# Design review of a minibinder against a euryarchaeal NTPase

The target was an NTPase from Euryarchaeota.

Target sequence: MIIVITGEKHVGKTTVLKKIIENLGKDIFGVISESFNDGFWVEDLNTKEKRVLASKNKIGFKLRGYYFDPEVIKFVKKALERKGEILVYDEIGYLEMNGFIDVFKYLKKNSIVIVRKDILKDVLKKMDEYKVFTVTKKNRNVIANKILELCNNIF

Starting binder sequence: SQAEREEREVSPEQFEFGYDVVQKFLNAMARAKRAGDDEDYVYLSEDLAEYVQNSPAGRRAYRVIAAQ

Structure prediction before any mutation:
Amino acid sequence: MIIVITGEKHVGKTTVLKKIIENLGKDIFGVISESFNDGFWVEDLNTKEKRVLASKNKIGFKLRGYYFDPEVIKFVKKALERKGEILVYDEIGYLEMNGFIDVFKYLKKNSIVIVRKDILKDVLKKMDEYKVFTVTKKNRNVIANKILELCNNIF
Amino acid sequence: SQAEREEREVSPEQFEFGYDVVQKFLNAMARAKRAGDDEDYVYLSEDLAEYVQNSPAGRRAYRVIAAQ
Repeated sequence: MIIVITGEKHVGKTTVLKKIIENLGKDIFGVISESFNDGFWVEDLNTKEKRVLASKNKIGFKLRGYYFDPEVIKFVKKALERKGEILVYDEIGYLEMNGFIDVFKYLKKNSIVIVRKDILKDVLKKMDEYKVFTVTKKNRNVIANKILELCNNIF
Repeated sequence: SQAEREEREVSPEQFEFGYDVVQKFLNAMARAKRAGDDEDYVYLSEDLAEYVQNSPAGRRAYRVIAAQ
């Protein structure tokens, strides 16, 4: 089962995800990410190491307006290959949809993923069993508990 | 030239990554073309062209792949 979290840019999707994983009580692995002015960084959930994955600095290759560092892509792939009960992946976007990181082969485990709203339909076509939760400004203070409740029943 | 020196200095590991990047761009472009997604094809082709233009590893990889 894949739990899919989506919503508008900057609505608080990662904050909701952090609340869920802090209270889940399961062995998790994977990555979370957070934006900054000119890109976003990614954190390995097991080692807590952080790296800048996407930036405006011309290091690596460009995809859809951001540059991606090949060493940091290796860092993400290593996080995906760790042991754990539940895979967490924040965020599935163009990098993953175009195959630069083949996240979908790892989603056969129970998983919690954040997906960009603008590619959600295309991402869902690559998944078998999933449930979608849309974070909004109205529900963001309560939706984490609803998702956590489901996770405790099915994971 | 500086470009030629940079290409000669590409390590085997850098070349392997450049090869993977170029191949993935080409695969993604082929998928976009089959799907009739002209907009995505253009985005991908422009991003590939920039990579090949600006990366010594990308230039070597593109030349190798084009030669089969």

All structures and binding effects were predicted by computation rather than measured.

## Trial 1: F17Y

The starting binder was the first parent sequence, meaning the best design so far, on which each change was made. Its Phe17, in helix 2, rested against target Phe61 and Pro70. In terms of predicted binding, F17Y left the binder about on par with the parent sequence and was not kept. Tyr17 contacted target Pro70 and Lys74 and hydrogen-bonded to Glu71 and Lys74. Losing the Phe61 contact may have offset these polar gains.

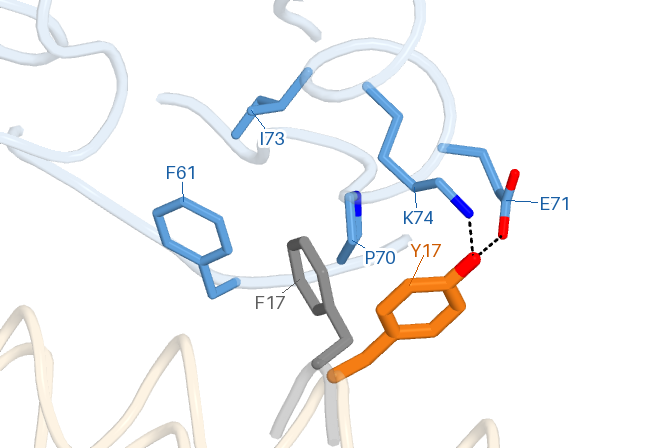
F17Y with target Phe61, Pro70, Glu71 and Lys74, showing the old side chain in gray, the new one in orange and target residues in blue. Each close-up shows one of several predicted models, with close polar atoms joined by dashes; the text follows the consensus of the predictions, so the two can differ.

## Trial 2: V21I

V21I added a carbon to binder Val21, a helix 2 residue touching target Phe61. The variant was expected to bind about as well as the parent sequence, so valine stayed. Ile21 reached target Phe100 as well as Phe61, but binder Phe17 lost its own contact with Phe61. The larger side chain probably just redistributed the hydrophobic packing.

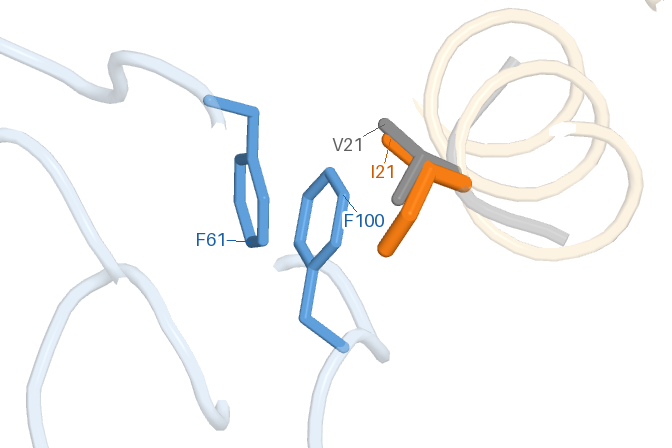
V21I beside target Phe61 and Phe100.

## Trial 3: D47K

Binder Asp47, in helix 3, lay against target Lys62, formed a salt bridge with it and hydrogen-bonded to the backbone of target Arg64. The model indicated that D47K greatly weakened the interface, and the change was dropped. The variant could not be placed reliably on the target. Lysine would bring a positive charge next to Lys62, and its side chain cannot accept a hydrogen bond, so both polar interactions were probably lost.

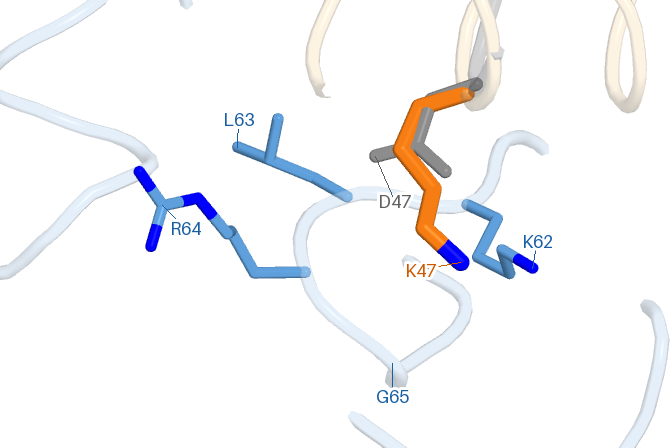
D47K laid onto the parent's pose, with target Lys62, Leu63, Arg64 and Gly65.

## Trial 4: K24F

Binder Lys24, in helix 2, contacted target Gly99 and Phe100 and sat near the like charge of target Lys77. As a result of K24F, much of the predicted affinity was lost, and lysine was retained. No dependable binding arrangement emerged, leaving the cause uncertain. A rigid ring may have fitted poorly where a flexible, polar-tipped chain had lain, outweighing any relief of charge repulsion.

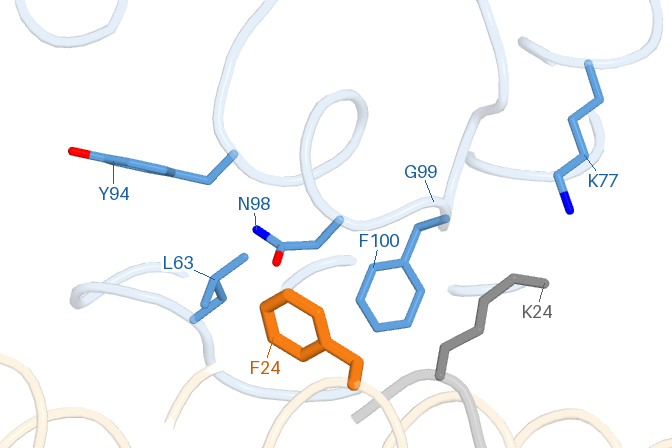
K24F with target Lys77, Asn98, Gly99 and Phe100.

## Trial 5: F25Y

Binder Phe25, in helix 2, nestled against the aromatic target residues Phe61 and Phe100. With F25Y in place, predicted binding fell, and the parent sequence stood. Tyr25 kept those contacts and added a hydrogen bond to the backbone of target Lys62. Taking a hydroxyl out of water and fitting it into this hydrophobic patch may have cost more than the bond returned.

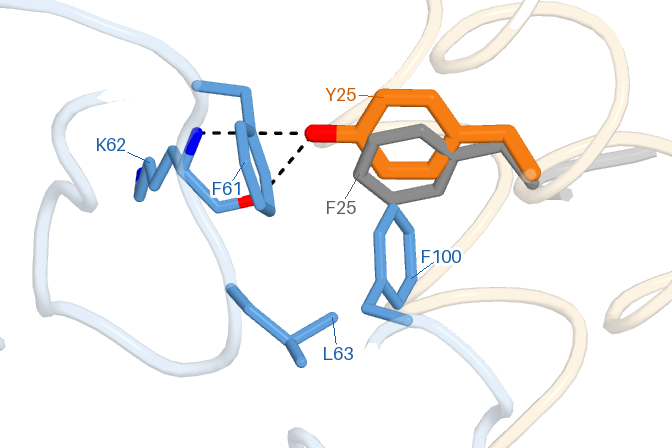
F25Y among target Phe61, Lys62, Leu63 and Phe100.

## Trial 6: D47N

D47N put a neutral amide of similar size in place of binder Asp47, the helix 3 partner of target Lys62 and the Arg64 backbone. Computed affinity decreased sharply relative to the parent sequence, and the change was discarded. The modelled complex was too uncertain to assign contacts. Because asparagine nearly preserves the shape of aspartate, the result pointed to the negative charge as the important feature.

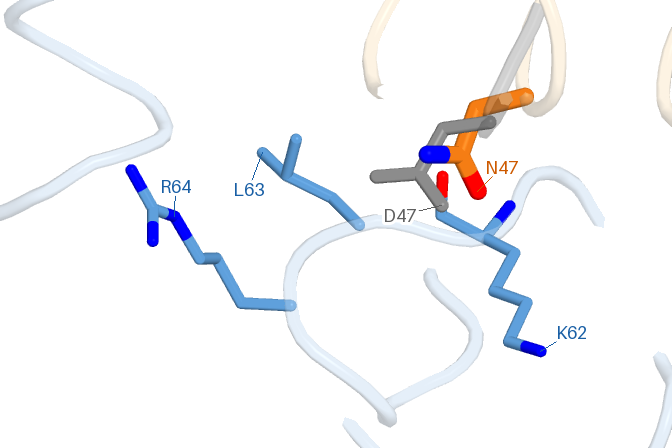
D47N near target Lys62, Leu63 and Arg64.

## Trial 7: D47L

D47L substituted a branched hydrocarbon for binder Asp47, with its salt bridge to target Lys62 and hydrogen bond to the Arg64 backbone. In terms of predicted binding, it made the binder far inferior to the parent sequence, so aspartate remained. No convincing placement was found. Leucine can make neither polar interaction, and hydrophobic contact apparently could not replace them.

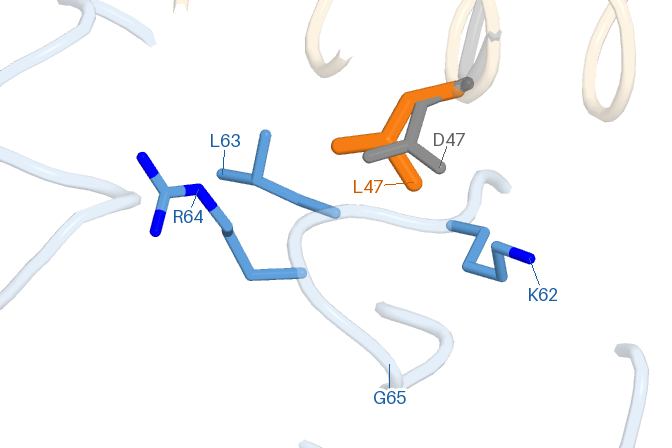
D47L superimposed on the parent's pose, with target Lys62, Leu63, Arg64 and Gly65.

## Trial 8: R31K

Binder Arg31, in helix 2, hydrogen-bonded to the backbone of target Asn98. The R31K variant was predicted to bind roughly as well as the parent sequence and was not adopted. Lys31 preserved the charge but made no persistent contact with the target. This suggested that the arginine's bond contributed little, as is common where water competes for the same groups.

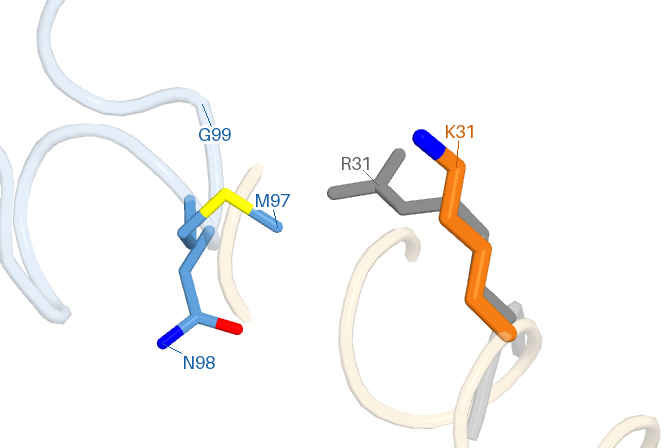
R31K alongside target Met97, Asn98 and Gly99.

## Trial 9: Y43E

Binder Tyr43, in helix 3, leaned against target Arg64. According to the model, Y43E weakened the interface, and tyrosine was retained. Glu43 only grazed Arg64 and formed no salt bridge despite its opposite charge. The broad aromatic ring probably offered the arginine a better surface than a flexible acidic chain did.

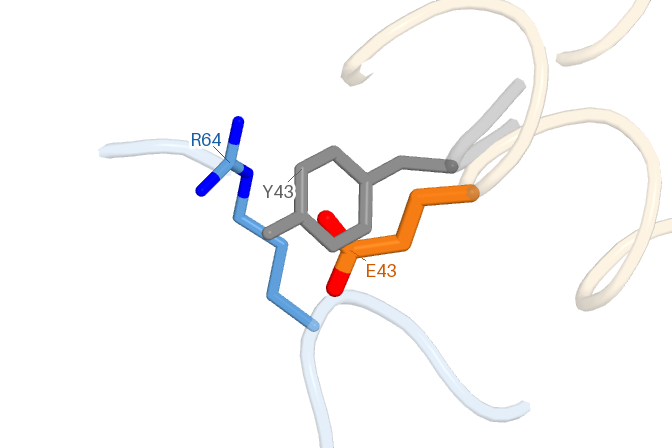
Y43E with target Arg64.

## Trial 10: F17L

F17L placed a smaller, aliphatic side chain at binder position 17 in helix 2, where phenylalanine touched target Phe61 and Pro70. As a result, predicted affinity was gained, and this variant became the parent sequence. Leu17 settled against target Pro70, Glu71 and Lys74. Binder Val21 also reached Pro70, while binder Lys24 traded its contact with target Gly99 for a hydrogen bond to the Phe100 backbone. Leucine may have suited the target helix better and let neighboring binder residues adjust.

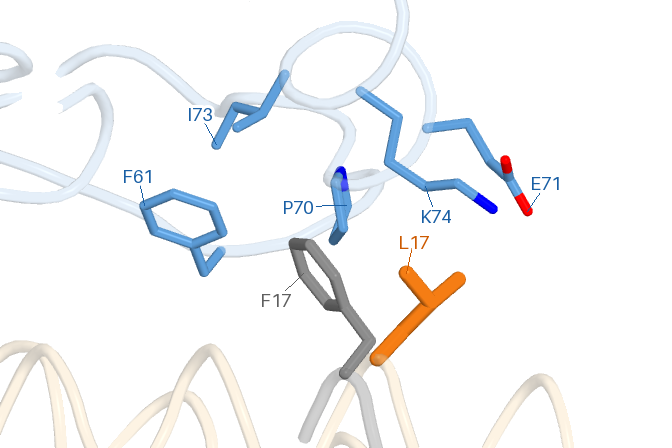
F17L with target Phe61, Pro70, Glu71 and Lys74.

## Trial 11: F25L

F25L removed the aromatic ring of binder Phe25, which met target Phe61 and Phe100 from helix 2. With it in place, modelled binding fell steeply, and the change was rejected. Leu25 touched only Phe100. Binder Leu17 lost target Glu71, binder Val21 lost target Pro70, and binder Lys24 lost its backbone hydrogen bond. New contacts from binder Lys24 to target Gly99 and from binder Arg31 to target Asn98 did not compensate. The ring probably helped seat much of helix 2.

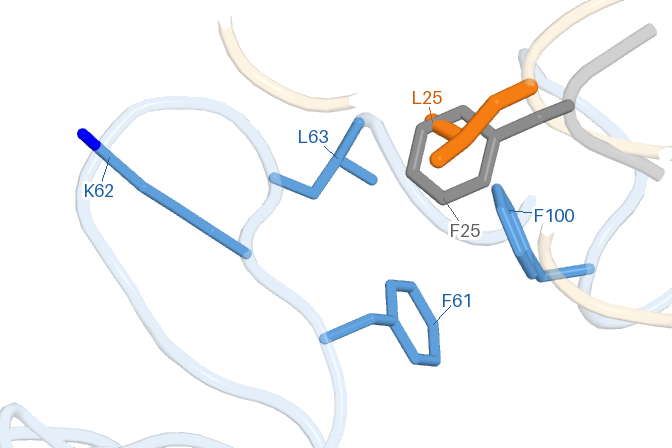
F25L among target Phe61, Lys62, Leu63 and Phe100.

## Trial 12: F25V

F25V put a short, beta-branched residue where binder Phe25 engaged target Phe61 and Phe100. Predicted affinity decreased greatly relative to the parent sequence, which was kept. The model gave no trustworthy arrangement for the complex. Valine was probably too short to span the target rings, and its low preference for helices may have added to the cost.

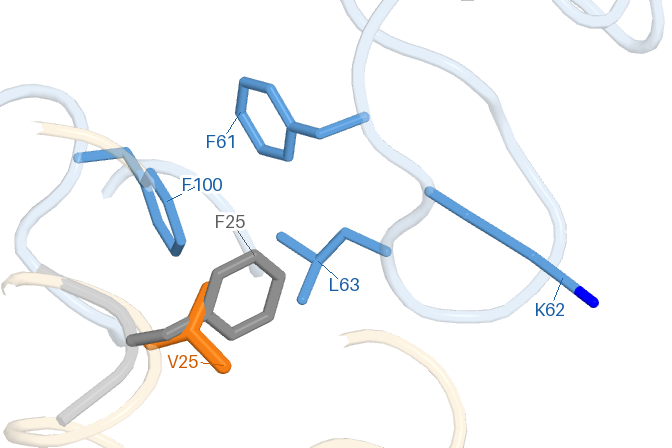
F25V near target Phe61, Lys62, Leu63 and Phe100.

## Trial 13: K24Q

In the parent sequence, Lys24 of helix 2 lay against target Phe100 and hydrogen-bonded to its backbone. In terms of computed binding, K24Q left the binder roughly level with the parent sequence and was not carried forward. Gln24 contacted target Gly99 and Phe100 without the hydrogen bond, and binder Glu50 no longer packed against target Lys62. Taken with K24F, this suggested that a flexible polar chain mattered more here than a positive charge.

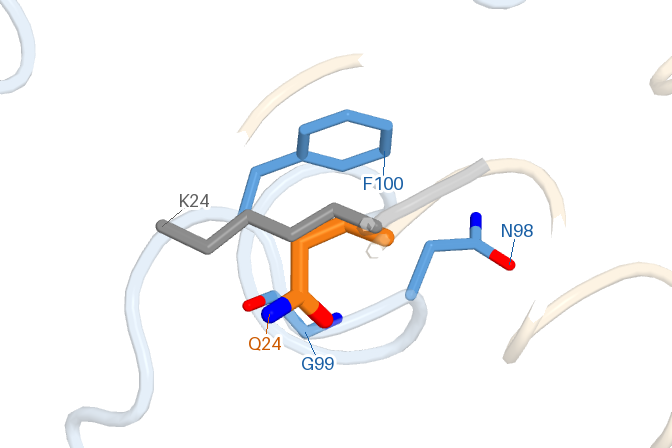
K24Q beside target Asn98, Gly99 and Phe100.

## Trial 14: E13H

Binder Glu13, in helix 2, had no lasting contact with the target. The E13H variant was expected to bind more tightly than the parent sequence and replaced it, carrying F17L along. His13 rested against target Glu71 and hydrogen-bonded to it. Binder Lys24 regained target Gly99 but lost its bond to the Phe100 backbone. The gain likely came from giving Glu71 a hydrogen-bonding partner in place of another negative charge.

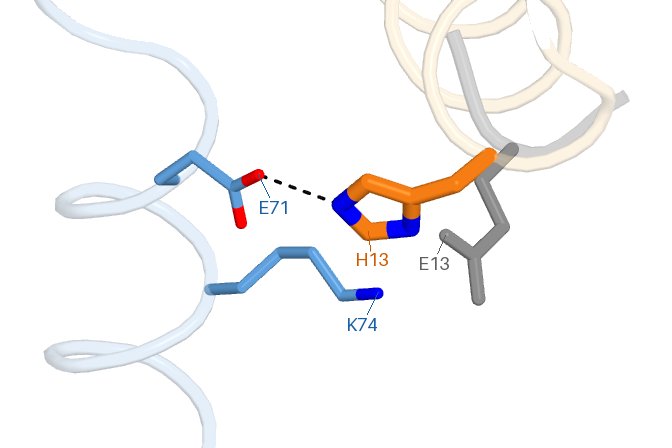
E13H with target Glu71 and Lys74.

## Trial 15: F25M

F25M offered a flexible hydrophobic chain in place of binder Phe25, the helix 2 contact for target Phe61 and Phe100. The model indicated a severely weakened interface, and phenylalanine stayed. The variant's position on the target was too uncertain to interpret. Alongside the tyrosine, leucine and valine results, this implied that the site favored a flat, nonpolar ring over hydrophobicity alone.

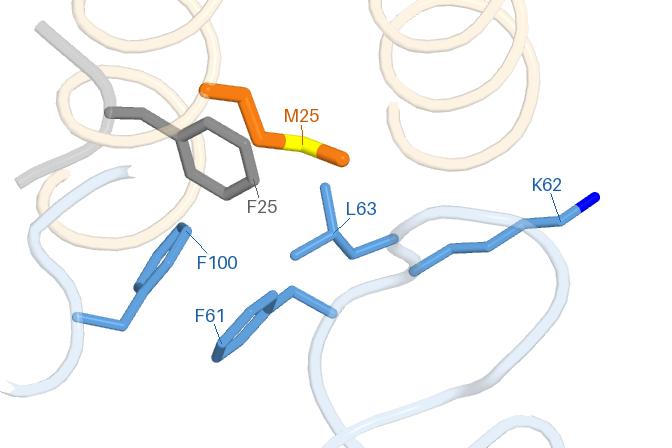
F25M with target Phe61, Lys62, Leu63 and Phe100.

## Trial 16: L44A

Binder Leu44, in helix 3, lightly brushed target Leu63 and Asn98. As a result of L44A, a large share of the predicted affinity was lost, and the change was dropped. Ala44 made no stable target contact, binder Ala28 lost target Asn98, and binder Asp47 lost its salt bridge to target Lys62. Leucine's bulk probably supported the surrounding interface more than its light direct contacts suggested.

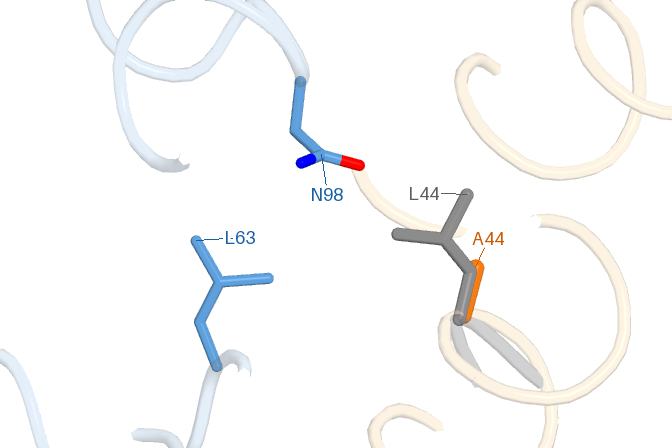
L44A near target Leu63 and Asn98.

## Trial 17: D40N

Binder Asp40, in helix 3, formed a salt bridge with target Arg64. With D40N in place, predicted binding rose, and the change was kept. Asn40 hydrogen-bonded to target Arg64 and Asn98, and binder Leu44 now packed against Asn98, while binder Lys24 lost target Gly99. An amide can both donate and accept hydrogen bonds, and linking these target residues may have been worth more than the charge pair.

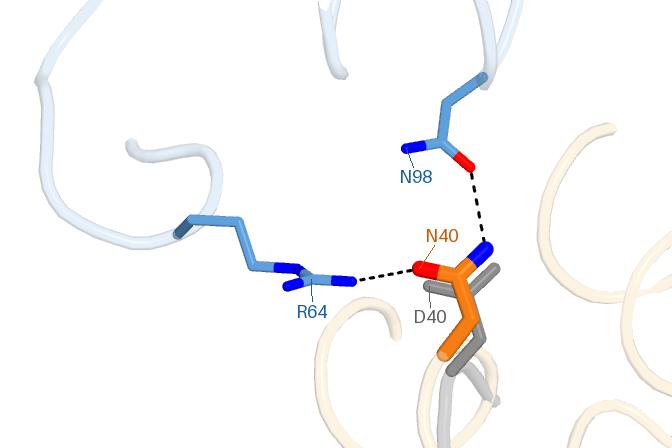
D40N with target Arg64 and Asn98.

## The final design

The best design was E13H/F17L/D40N. Its predicted binding was far better than that of the starting binder, and its interface was modelled with confidence.

Final binder sequence: SQAEREEREVSPHQFELGYDVVQKFLNAMARAKRAGDDENYVYLSEDLAEYVQNSPAGRRAYRVIAAQ

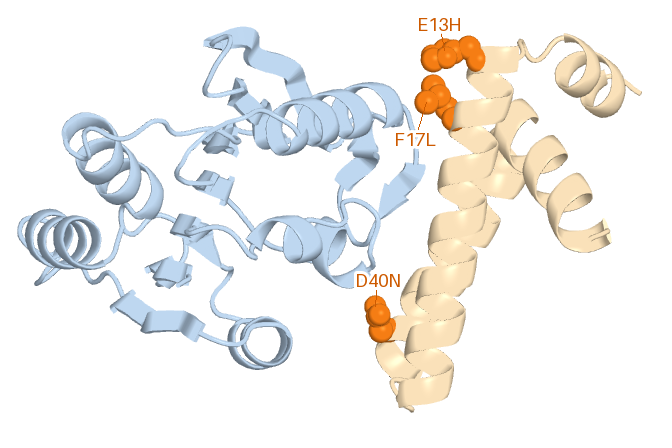
The whole final complex, with the target in pale blue, the binder in pale orange and the E13H/F17L/D40N side chains as orange spheres.

## What this target wanted from a binder

The predictions favored an interface built on binder Phe25 and Asp47, with Leu44 apparently supporting it. Position 25 needed an aromatic ring against target Phe61 and Phe100, with phenylalanine preferred to tyrosine. Position 47 appeared to need a negative charge facing target Lys62 and the Arg64 backbone, and position 44 needed more bulk than alanine.

Around these, the predictions favored binder His13 beside target Glu71, Leu17 against the target helix bearing Pro70 and Lys74, Asn40 between target Arg64 and Asn98, and the Tyr43 ring against target Arg64. Binder position 24 accepted a flexible polar chain, either lysine or glutamine, while isoleucine at 21 and lysine at 31 were tolerated without benefit. Binder Glu50 contacted target Lys62 and Tyr67, and binder Tyr51 contacted target Gly60 and Phe61, but neither was varied, so their importance remained untested.

The binder changes that the predictions most disfavored were leucine, valine or methionine at 25, a neutral or positive residue at 47, phenylalanine at 24 and alanine at 44. Glutamate at 43 and tyrosine at 25 carried smaller but clear predicted costs.